# Nanobody variants against a dinitrogenase iron-molybdenum cofactor biosynthesis protein

Target sequence: MKIGISSTGKDLTATVDQRFGRCPYFLMVDTDTMHTTAVANRQAQAGGGAGIQAAQELANAGVHAVISGNVGPNAFRTLQAAGIEIITGVSGTAAEAVEQYQKGRLSSSQKPSVDSHHGARTEER

Starting nanobody (both chains numbered sequentially): QVQLQESGGGLVQAGGSLRLSCAASGSVYRIFLMGWYRQAPGKQRELVAHSTSLGITNYADSVKGRFTISRDNAKNTVYLQMNSLKPEDTAVYYCNAIALLSRSDAGEYWGQGTQVTVSS

Co-folded model of the target and the binder:
């Protein structure tokens, strides 16, 4: 099974990036072999729509699940429409995230990461 | 820091067997991934086999069916059983690990290598 992890770096020693659409890399991990490739996120520097376009690229790559810190509403809807399992609120190293996923200790998120307690008018993405 | 110590290399005739061991020591929270790479003269280093702490393994196509990786998680040790050795398996074998130093800190570590030479 292939999963995508928003990552601050190019390998599993990096940390899970807290921003799905703005992370510098996605780590594509085959959980049956642990073969891992890093894909630079071309959307990281985009003005708008970064999350939607990143979600579409992961869907096109055949990802079954996404692990990230936060996933905004538009990216969430795009991933959900593609049938991709969405796991948010994850921190620490990508290696730890993969292991927790394989142990069944991470559960799908049912709603976007937009925090109702944070200044919502300052978030446009 | 994590240190990796290989052992078990040597000279063996084609068709023979060797068992490599690699023990990790130092301050480590947990070792996520351990495995073996090899480098023959004039060639790039290549993955031979690796194993996670949960027993997920991967092998290079050239060694499938002949080599078996195993781990002793309690001892932070990985083994490579190499059977039906061929001259093409001649290389320096390096132990490799991705070790978690904490939940948010990990590193990649390499051993110094052990020579395996398979004579015809």
């Amino acid at each position: 099974m292939k999963i995508g992890i928003s990552s601050t770096g190019k390998d599993l020693t990096a940390t899970v990036d807290q921003r799905f659409g703005r992370c510098p890399y996605f780590l594509m991990v085959d959980t049956d072999t642990m073969h891992t490739t890093a894909v630079a996120n071309r959307q990281a520097q985009a003005g708008g729509g970064a999350g939607i376009q990143a979600a579409q690229e992961l869907a096109n790559a055949g990802v079954h699940a996404v692990i990230s810190g936060n996933v905004g509403p538009n990216a969430f809807r795009t991933l959900q429409a593609a049938g991709i399992e969405i796991i948010t609120g994850v921190s620490g190293t990508a290696a730890e995230a993969v292991e927790q996923y394989q142990k069944g200790r991470l559960s799908s998120s049912q709603k976007p990461s937009v925090d109702s307690h944070h200044g919502a008018r300052t978030e446009e993405r | 820091q994590v240190q990796l110590q290989e052992s078990g290399g040597g000279l063996v005739q084609a068709g023979g067997s060797l068992r490599l061991s690699c023990a990790a020591s130092g301050s480590v929270y947990r070792i996520f991934l351990m495995g073996w790479y090899r480098q023959a003269p004039g060639k790039q280093r290549e993955l031979v086999a690796h194993s996670t702490s949960l027993g997920i393994t991967n092998y290079a196509d050239s060694v499938k069916g002949r080599f078996t990786i195993s781990r002793d998680n309690a001892k932070n040790t990985v083994y490579l059983q190499m059977n039906s050795l061929k001259p093409e398996d001649t290389a320096v074998y390096y132990c490799n690990a991705i070790a978690l130093l904490s939940r948010s800190d990990a590193g990649e570590y390499w051993g110094q290598g052990t020579q395996v030479t398979v004579s015809s």

All structures here are computed, and every statement about binding is a prediction drawn from the modeled interface rather than a measurement.

## 1. Positions 29, 53 and 98

The first variant combines Y to H at position 29 (CDR1), S to G at position 53 (CDR2) and I to V at position 98 (CDR3). The starting nanobody has no reliable placement on the target, so the original residues have no assignable contacts.

Predicted binding is weaker, and the starting design remains the template. The variant cannot be placed reliably either, so contacts do not explain the decline.

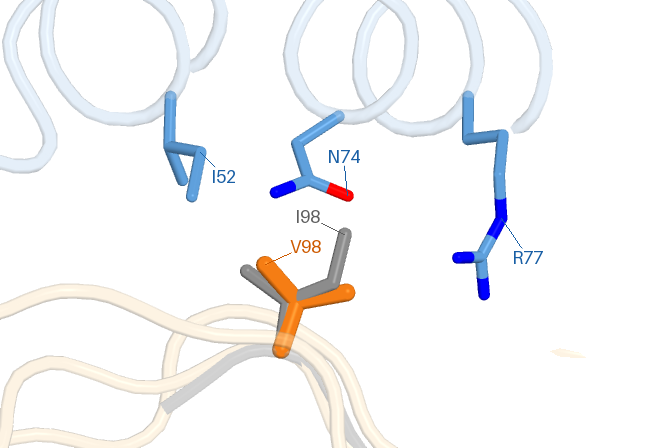
I to V at position 98 near target I52, N74 and R77, with the old binder laid onto the new pose (old side chain gray, new one orange, target residues blue). Dashes in these pictures mark polar contacts in a single prediction; the text follows the consensus of the predictions, so the two can differ.

## 2. Position 104

The mutation is S to W at position 104, in CDR3, where the serine has no known partner.

It is predicted to stabilize the complex, and the variant becomes the template. The nanobody now adopts a defined pose, with W104 lying against target S91 and G92. Glycine leaves the backbone of this target loop accessible, which probably suits a broad, flat indole ring.

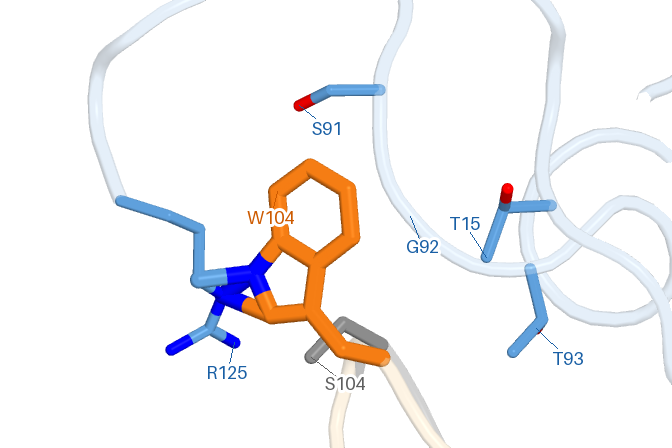
S to W at position 104, with target T15, S91, G92, T93 and R125.

## 3. Position 56

This variant carries I to T at position 56, in CDR2. The isoleucine rests against target D32.

Predicted binding is much weaker, so the template keeps I56. The model no longer settles on a pose. Threonine is smaller and more polar, and this particular template may depend on the nonpolar contact that isoleucine supplies.

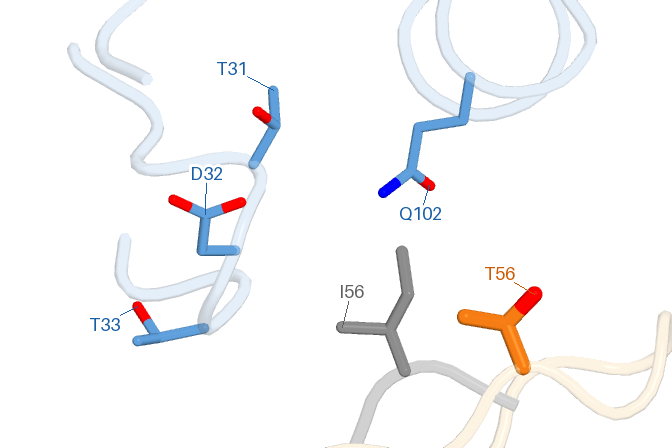
I to T at position 56, with target T31, D32, T33 and Q102.

## 4. Position 106

In CDR3, the mutation is A to G at position 106. The alanine sits against target T13 and T93.

This is predicted to destabilize the complex greatly, and it is not retained. No dependable pose remains. The alanine methyl group probably fits a small space between the two threonines, which glycine would leave empty while also loosening the loop.

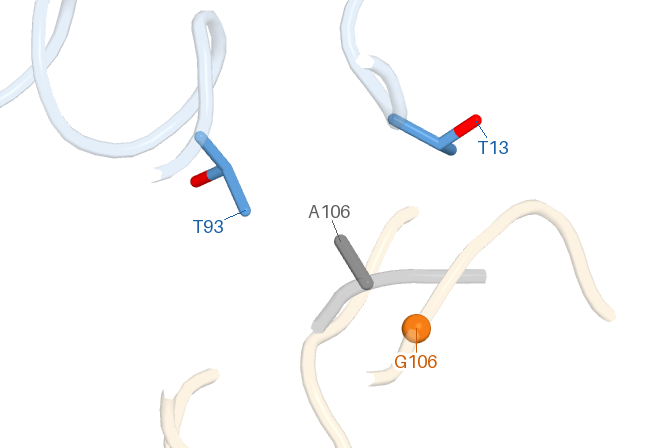
A to G at position 106 beside target T13 and T93, with the variant laid onto the earlier design's pose.

## 5. Position 108

The next mutation, also in CDR3, is E to Q at position 108. The glutamate only grazes target T13.

The predicted effect is positive, and Q108 joins the template. Glutamine makes the same marginal contact, so contacts do not account for the gain. Removing a negative charge may help near a site that includes the acidic target residues E96 and E99.

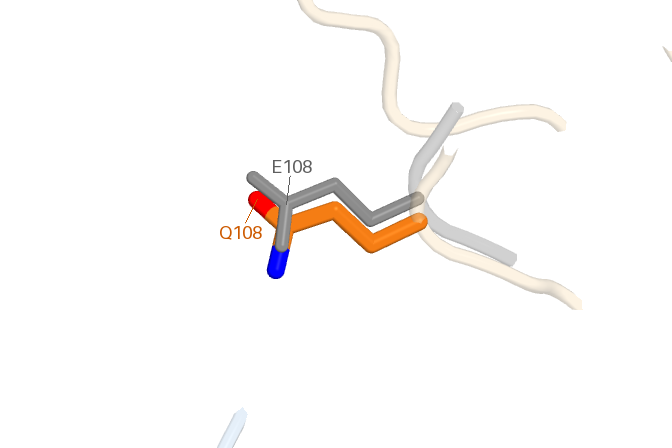
E to Q at position 108, with no target residue close enough to be drawn.

## 6. Position 54

Here the mutation is L to F at position 54, in CDR2. The leucine contacts E99 and K103 on a target helix.

The change is predicted to strengthen binding and is carried forward. F54 keeps the contact with target E99 and now meets M34 and Q102 instead of K103, while binder I56 also reaches target M34. The larger ring appears to bridge the helix and the strand bearing M34, whose nonpolar side chain is a good partner for an aromatic group.

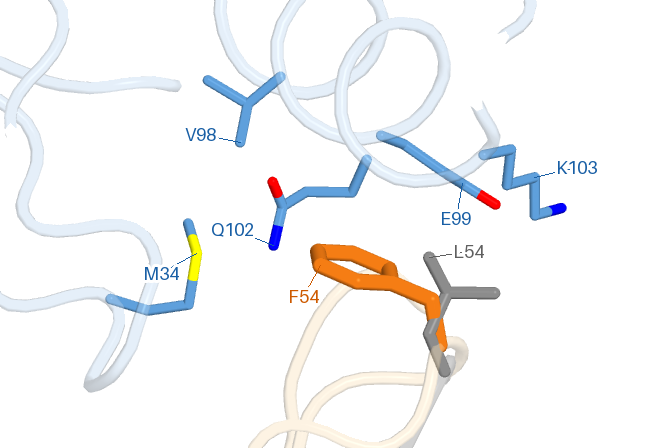
L to F at position 54, with target M34, V98, E99, Q102 and K103.

## 7. Positions 30, 32 and 104

This variant combines R to K at position 30, F to A at position 32 and W to S at position 104. In CDR1, R30 forms salt bridges with target E96 and E99, and F32 nestles among target L12, M34, A95, V98 and E99. W104 covers target S91 and G92.

Together they are predicted to weaken binding severely, and the template stands. The defined pose disappears. Lysine keeps the charge but lacks arginine's broad hydrogen-bonding group, and the other mutations remove aromatic rings. Any of these could contribute, and this variant cannot separate them.

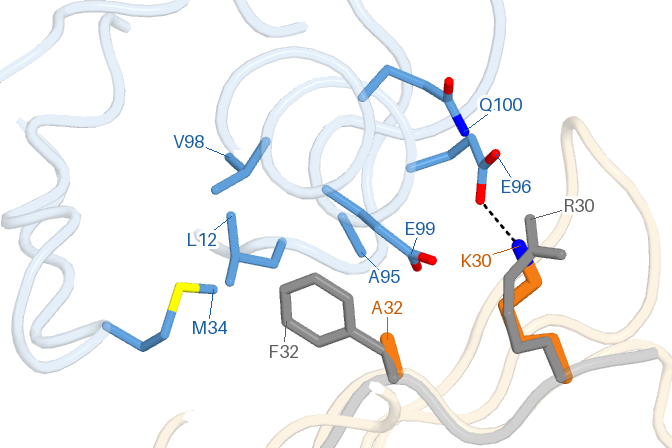
F to A at position 32 and R to K at position 30, with target L12, M34, A95, E96, V98, E99 and Q100.

## 8. Positions 56, 58 and 100

The mutations are I to S at position 56 and N to L at position 58, in CDR2, and L to M at position 100, in CDR3. I56 touches target T33 and M34, N58 touches T33, and L100 touches E96.

Predicted binding is stronger, and all three enter the template. S56 has no persistent contact, L58 stays against target T33, and M100 spans target A95 and E96. Elsewhere, binder L33 gains a contact with target M34 as binder T52 loses one, and F54 reaches target K103.

Leucine may suit the methyl group of T33, and flexible methionine may follow the helix more closely, but no single mutation can be credited. In contrast to variant 3, this background tolerates a small polar residue at position 56.

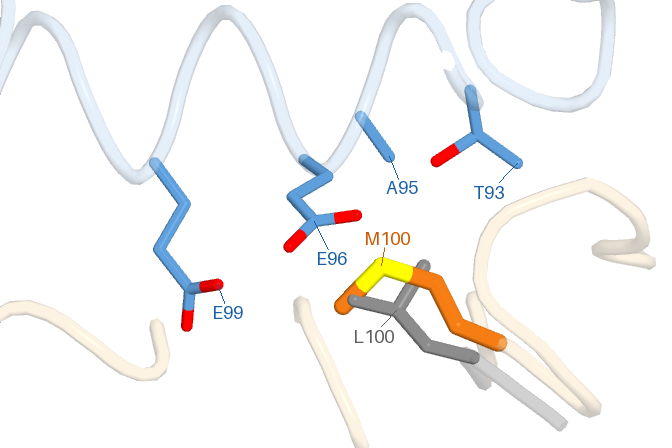
L to M at position 100, with target T93, A95, E96 and E99.

## 9. Position 107

This variant introduces G to T at position 107, in CDR3. The glycine lies at the edge of contact with target T13.

The predicted effect is strongly negative, and G107 stays. Threonine also only brushes T13, and binder R103 even gains a backbone hydrogen bond to target T93, so the contacts do not explain the loss. The loop may need a backbone conformation that glycine adopts more easily.

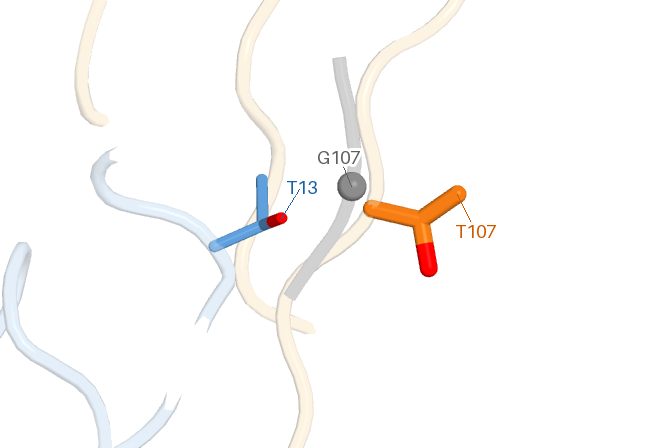
G to T at position 107, with target T13.

## 10. Position 33

The mutation is L to F at position 33, in CDR1, where the leucine leans on target M34.

Predicted binding is far weaker, leaving the template unchanged. F33 makes no lasting contact with the target. The rigid ring may not fit the space that leucine occupies, even though the same substitution is favorable at position 54, which also meets M34.

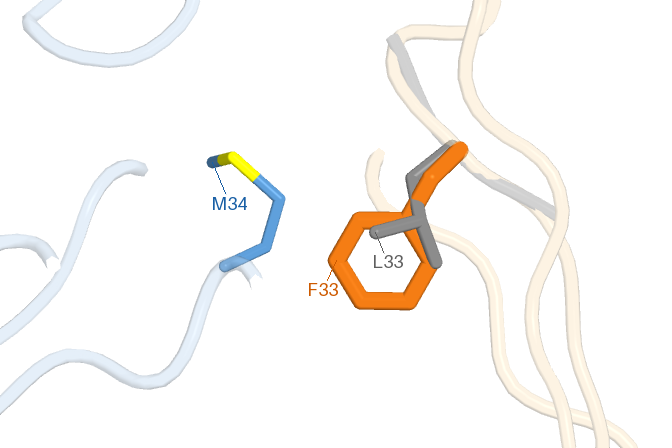
L to F at position 33, with target M34.

## 11. Position 107

The mutation is G to E at position 107, replacing the glycine that skims target T13.

It is predicted to destabilize the complex markedly and is dropped. Glutamate retains the faint contact with T13, which again offers no explanation. Because neutral threonine is also unfavorable, the loss of glycine's flexibility or compactness is a likelier cause than charge alone.

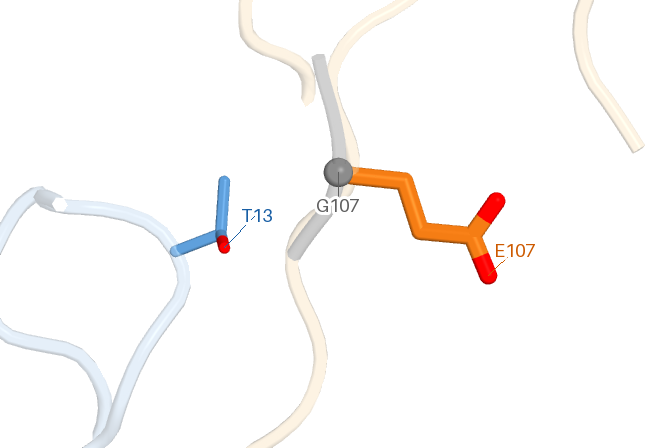
G to E at position 107, with target T13.

## 12. Position 32

This variant carries F to G at position 32. The phenylalanine occupies a largely nonpolar patch formed by target L12, M34, A95, V98 and E99.

The mutation is predicted to weaken binding sharply, so F32 is kept. The nanobody has no reliable placement. Removing the ring probably vacates a hydrophobic anchor site where a loop, a strand and a helix of the target meet.

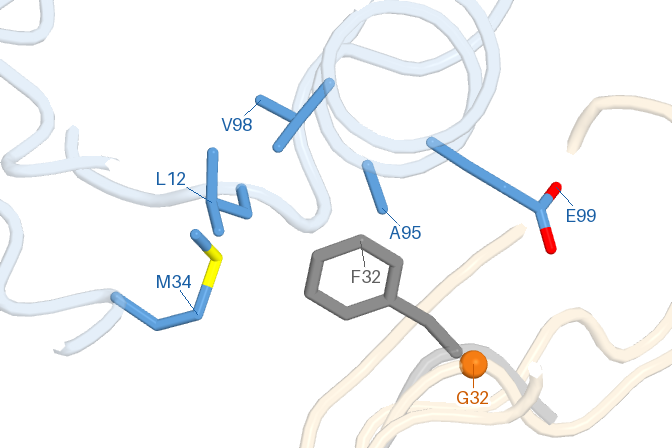
F to G at position 32 among target L12, M34, A95, V98 and E99, with the variant laid onto the earlier design's pose.

## 13. Position 32

Next is F to A at position 32 on its own, replacing the ring that contacts target L12, M34, A95, V98 and E99.

Predicted binding is much weaker, and the template is retained. The pose is again undefined. Alanine is less flexible than glycine yet does not preserve the complex, which points to the missing ring as the cause. This mutation could by itself account for variant 7, leaving the effect of lysine at position 30 unknown.

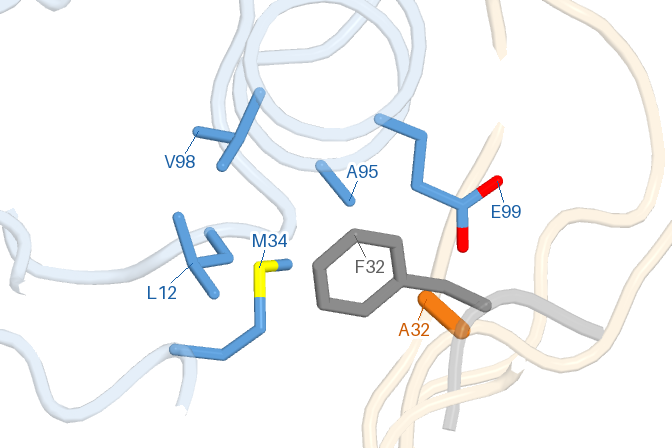
F to A at position 32, with target L12, M34, A95, V98 and E99.

## 14. Position 103

In CDR3, the mutation is R to S at position 103. The arginine forms a hydrogen bond to target S91 and a salt bridge with E96, and its backbone hydrogen-bonds to that of T93.

The predicted effect is large and negative, so R103 remains. No credible pose is found. Serine could still make a backbone bond, so the likely deficit is the long, charged side chain that links the target loop to the neighboring helix.

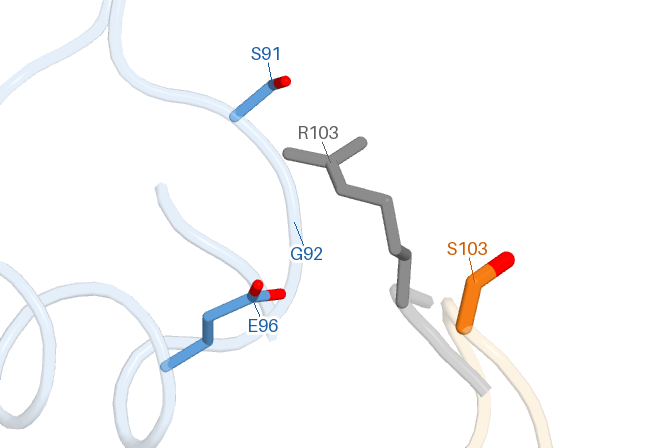
R to S at position 103 near target S91, G92 and E96, with the variant laid onto the earlier design's pose.

## 15. Position 106

This variant has A to S at position 106, adding a hydroxyl to the side chain that touches target T13 and T93.

The mutation is predicted to destabilize the complex substantially and is not adopted. As with glycine, the pose becomes uncertain. Both results suggest a snug site that favors a methyl group and poorly accommodates a hydroxyl.

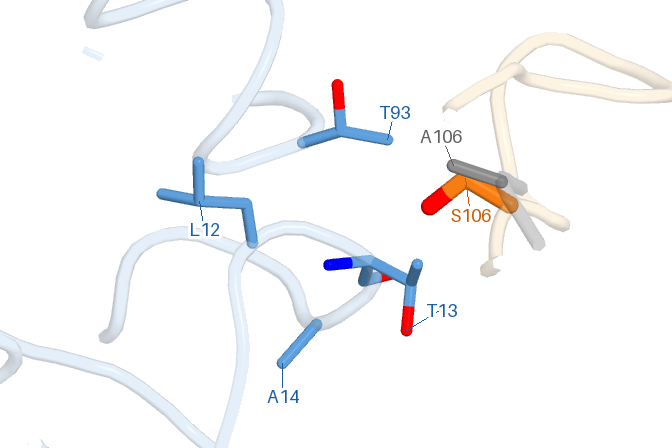
A to S at position 106 near target L12, T13, A14 and T93, with the variant laid onto the earlier design's pose.

## 16. Position 32

The mutation is F to Y at position 32, adding a hydroxyl to the ring held by target L12, M34, A95, V98 and E99.

Predicted binding is far weaker, and the template keeps phenylalanine. The variant lacks a well-defined pose, so aromatic character alone appears insufficient. The hydroxyl may clash or be buried without a hydrogen-bonding partner.

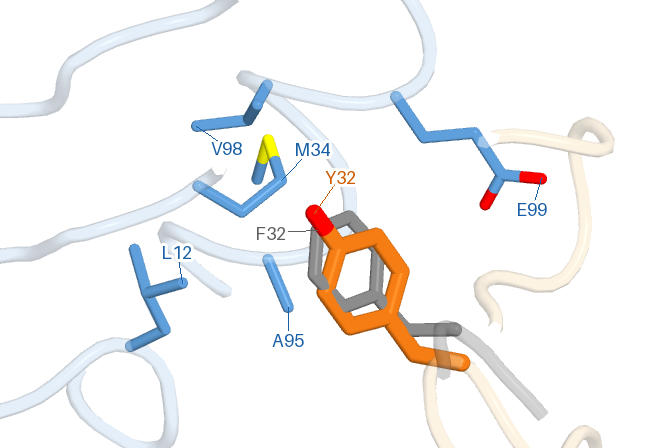
F to Y at position 32, with target L12, M34, A95, V98 and E99.

## The resulting design and what the target favors

The best design is variant 8: QVQLQESGGGLVQAGGSLRLSCAASGSVYRIFLMGWYRQAPGKQRELVAHSTSFGSTLYADSVKGRFTISRDNAKNTVYLQMNSLKPEDTAVYYCNAIAMLSRWDAGQYWGQGTQVTVSS

It differs from the start by F54, S56, L58, M100, W104 and Q108. Its predicted binding is much stronger, and its interface is modeled with confidence.

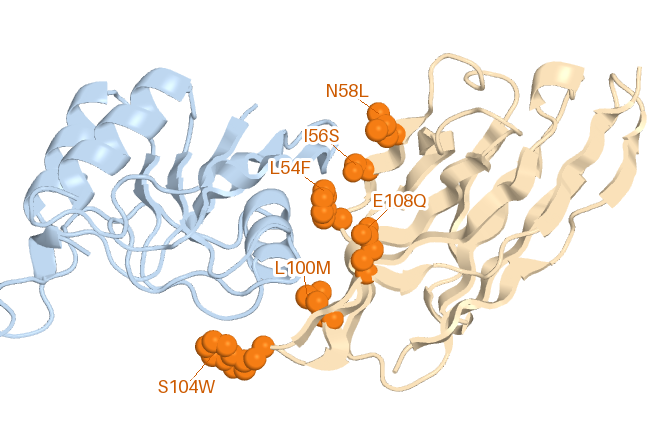
The whole final complex, with the target pale blue, the binder pale orange and the side chains that differ from the start as orange spheres.

The predictions favor a nonpolar core built on binder F32, which fills the patch around target L12, M34, A95 and V98. Binder L33, H50 and F54 also meet target M34, with F54 extending along the helix. Binder L58 and M100 add contacts at target T33 and at A95 and E96, respectively, although neither is tested alone.

The acidic face of the helix is matched by positive charge and hydrogen bonds. Binder R30 pairs with target E96 and E99, R103 pairs with E96, and S53 bonds to E99. Along the target's S91 to T93 loop, the predictions favor R103 for hydrogen bonding, a broad ring at position 104 and alanine at 106, followed by glycine at 107 and neutral glutamine at 108.

They disfavor shrinking F32 or giving it a hydroxyl, enlarging L33 to phenylalanine, shortening R103 to serine, replacing A106 with glycine or serine, and putting threonine or glutamate at position 107.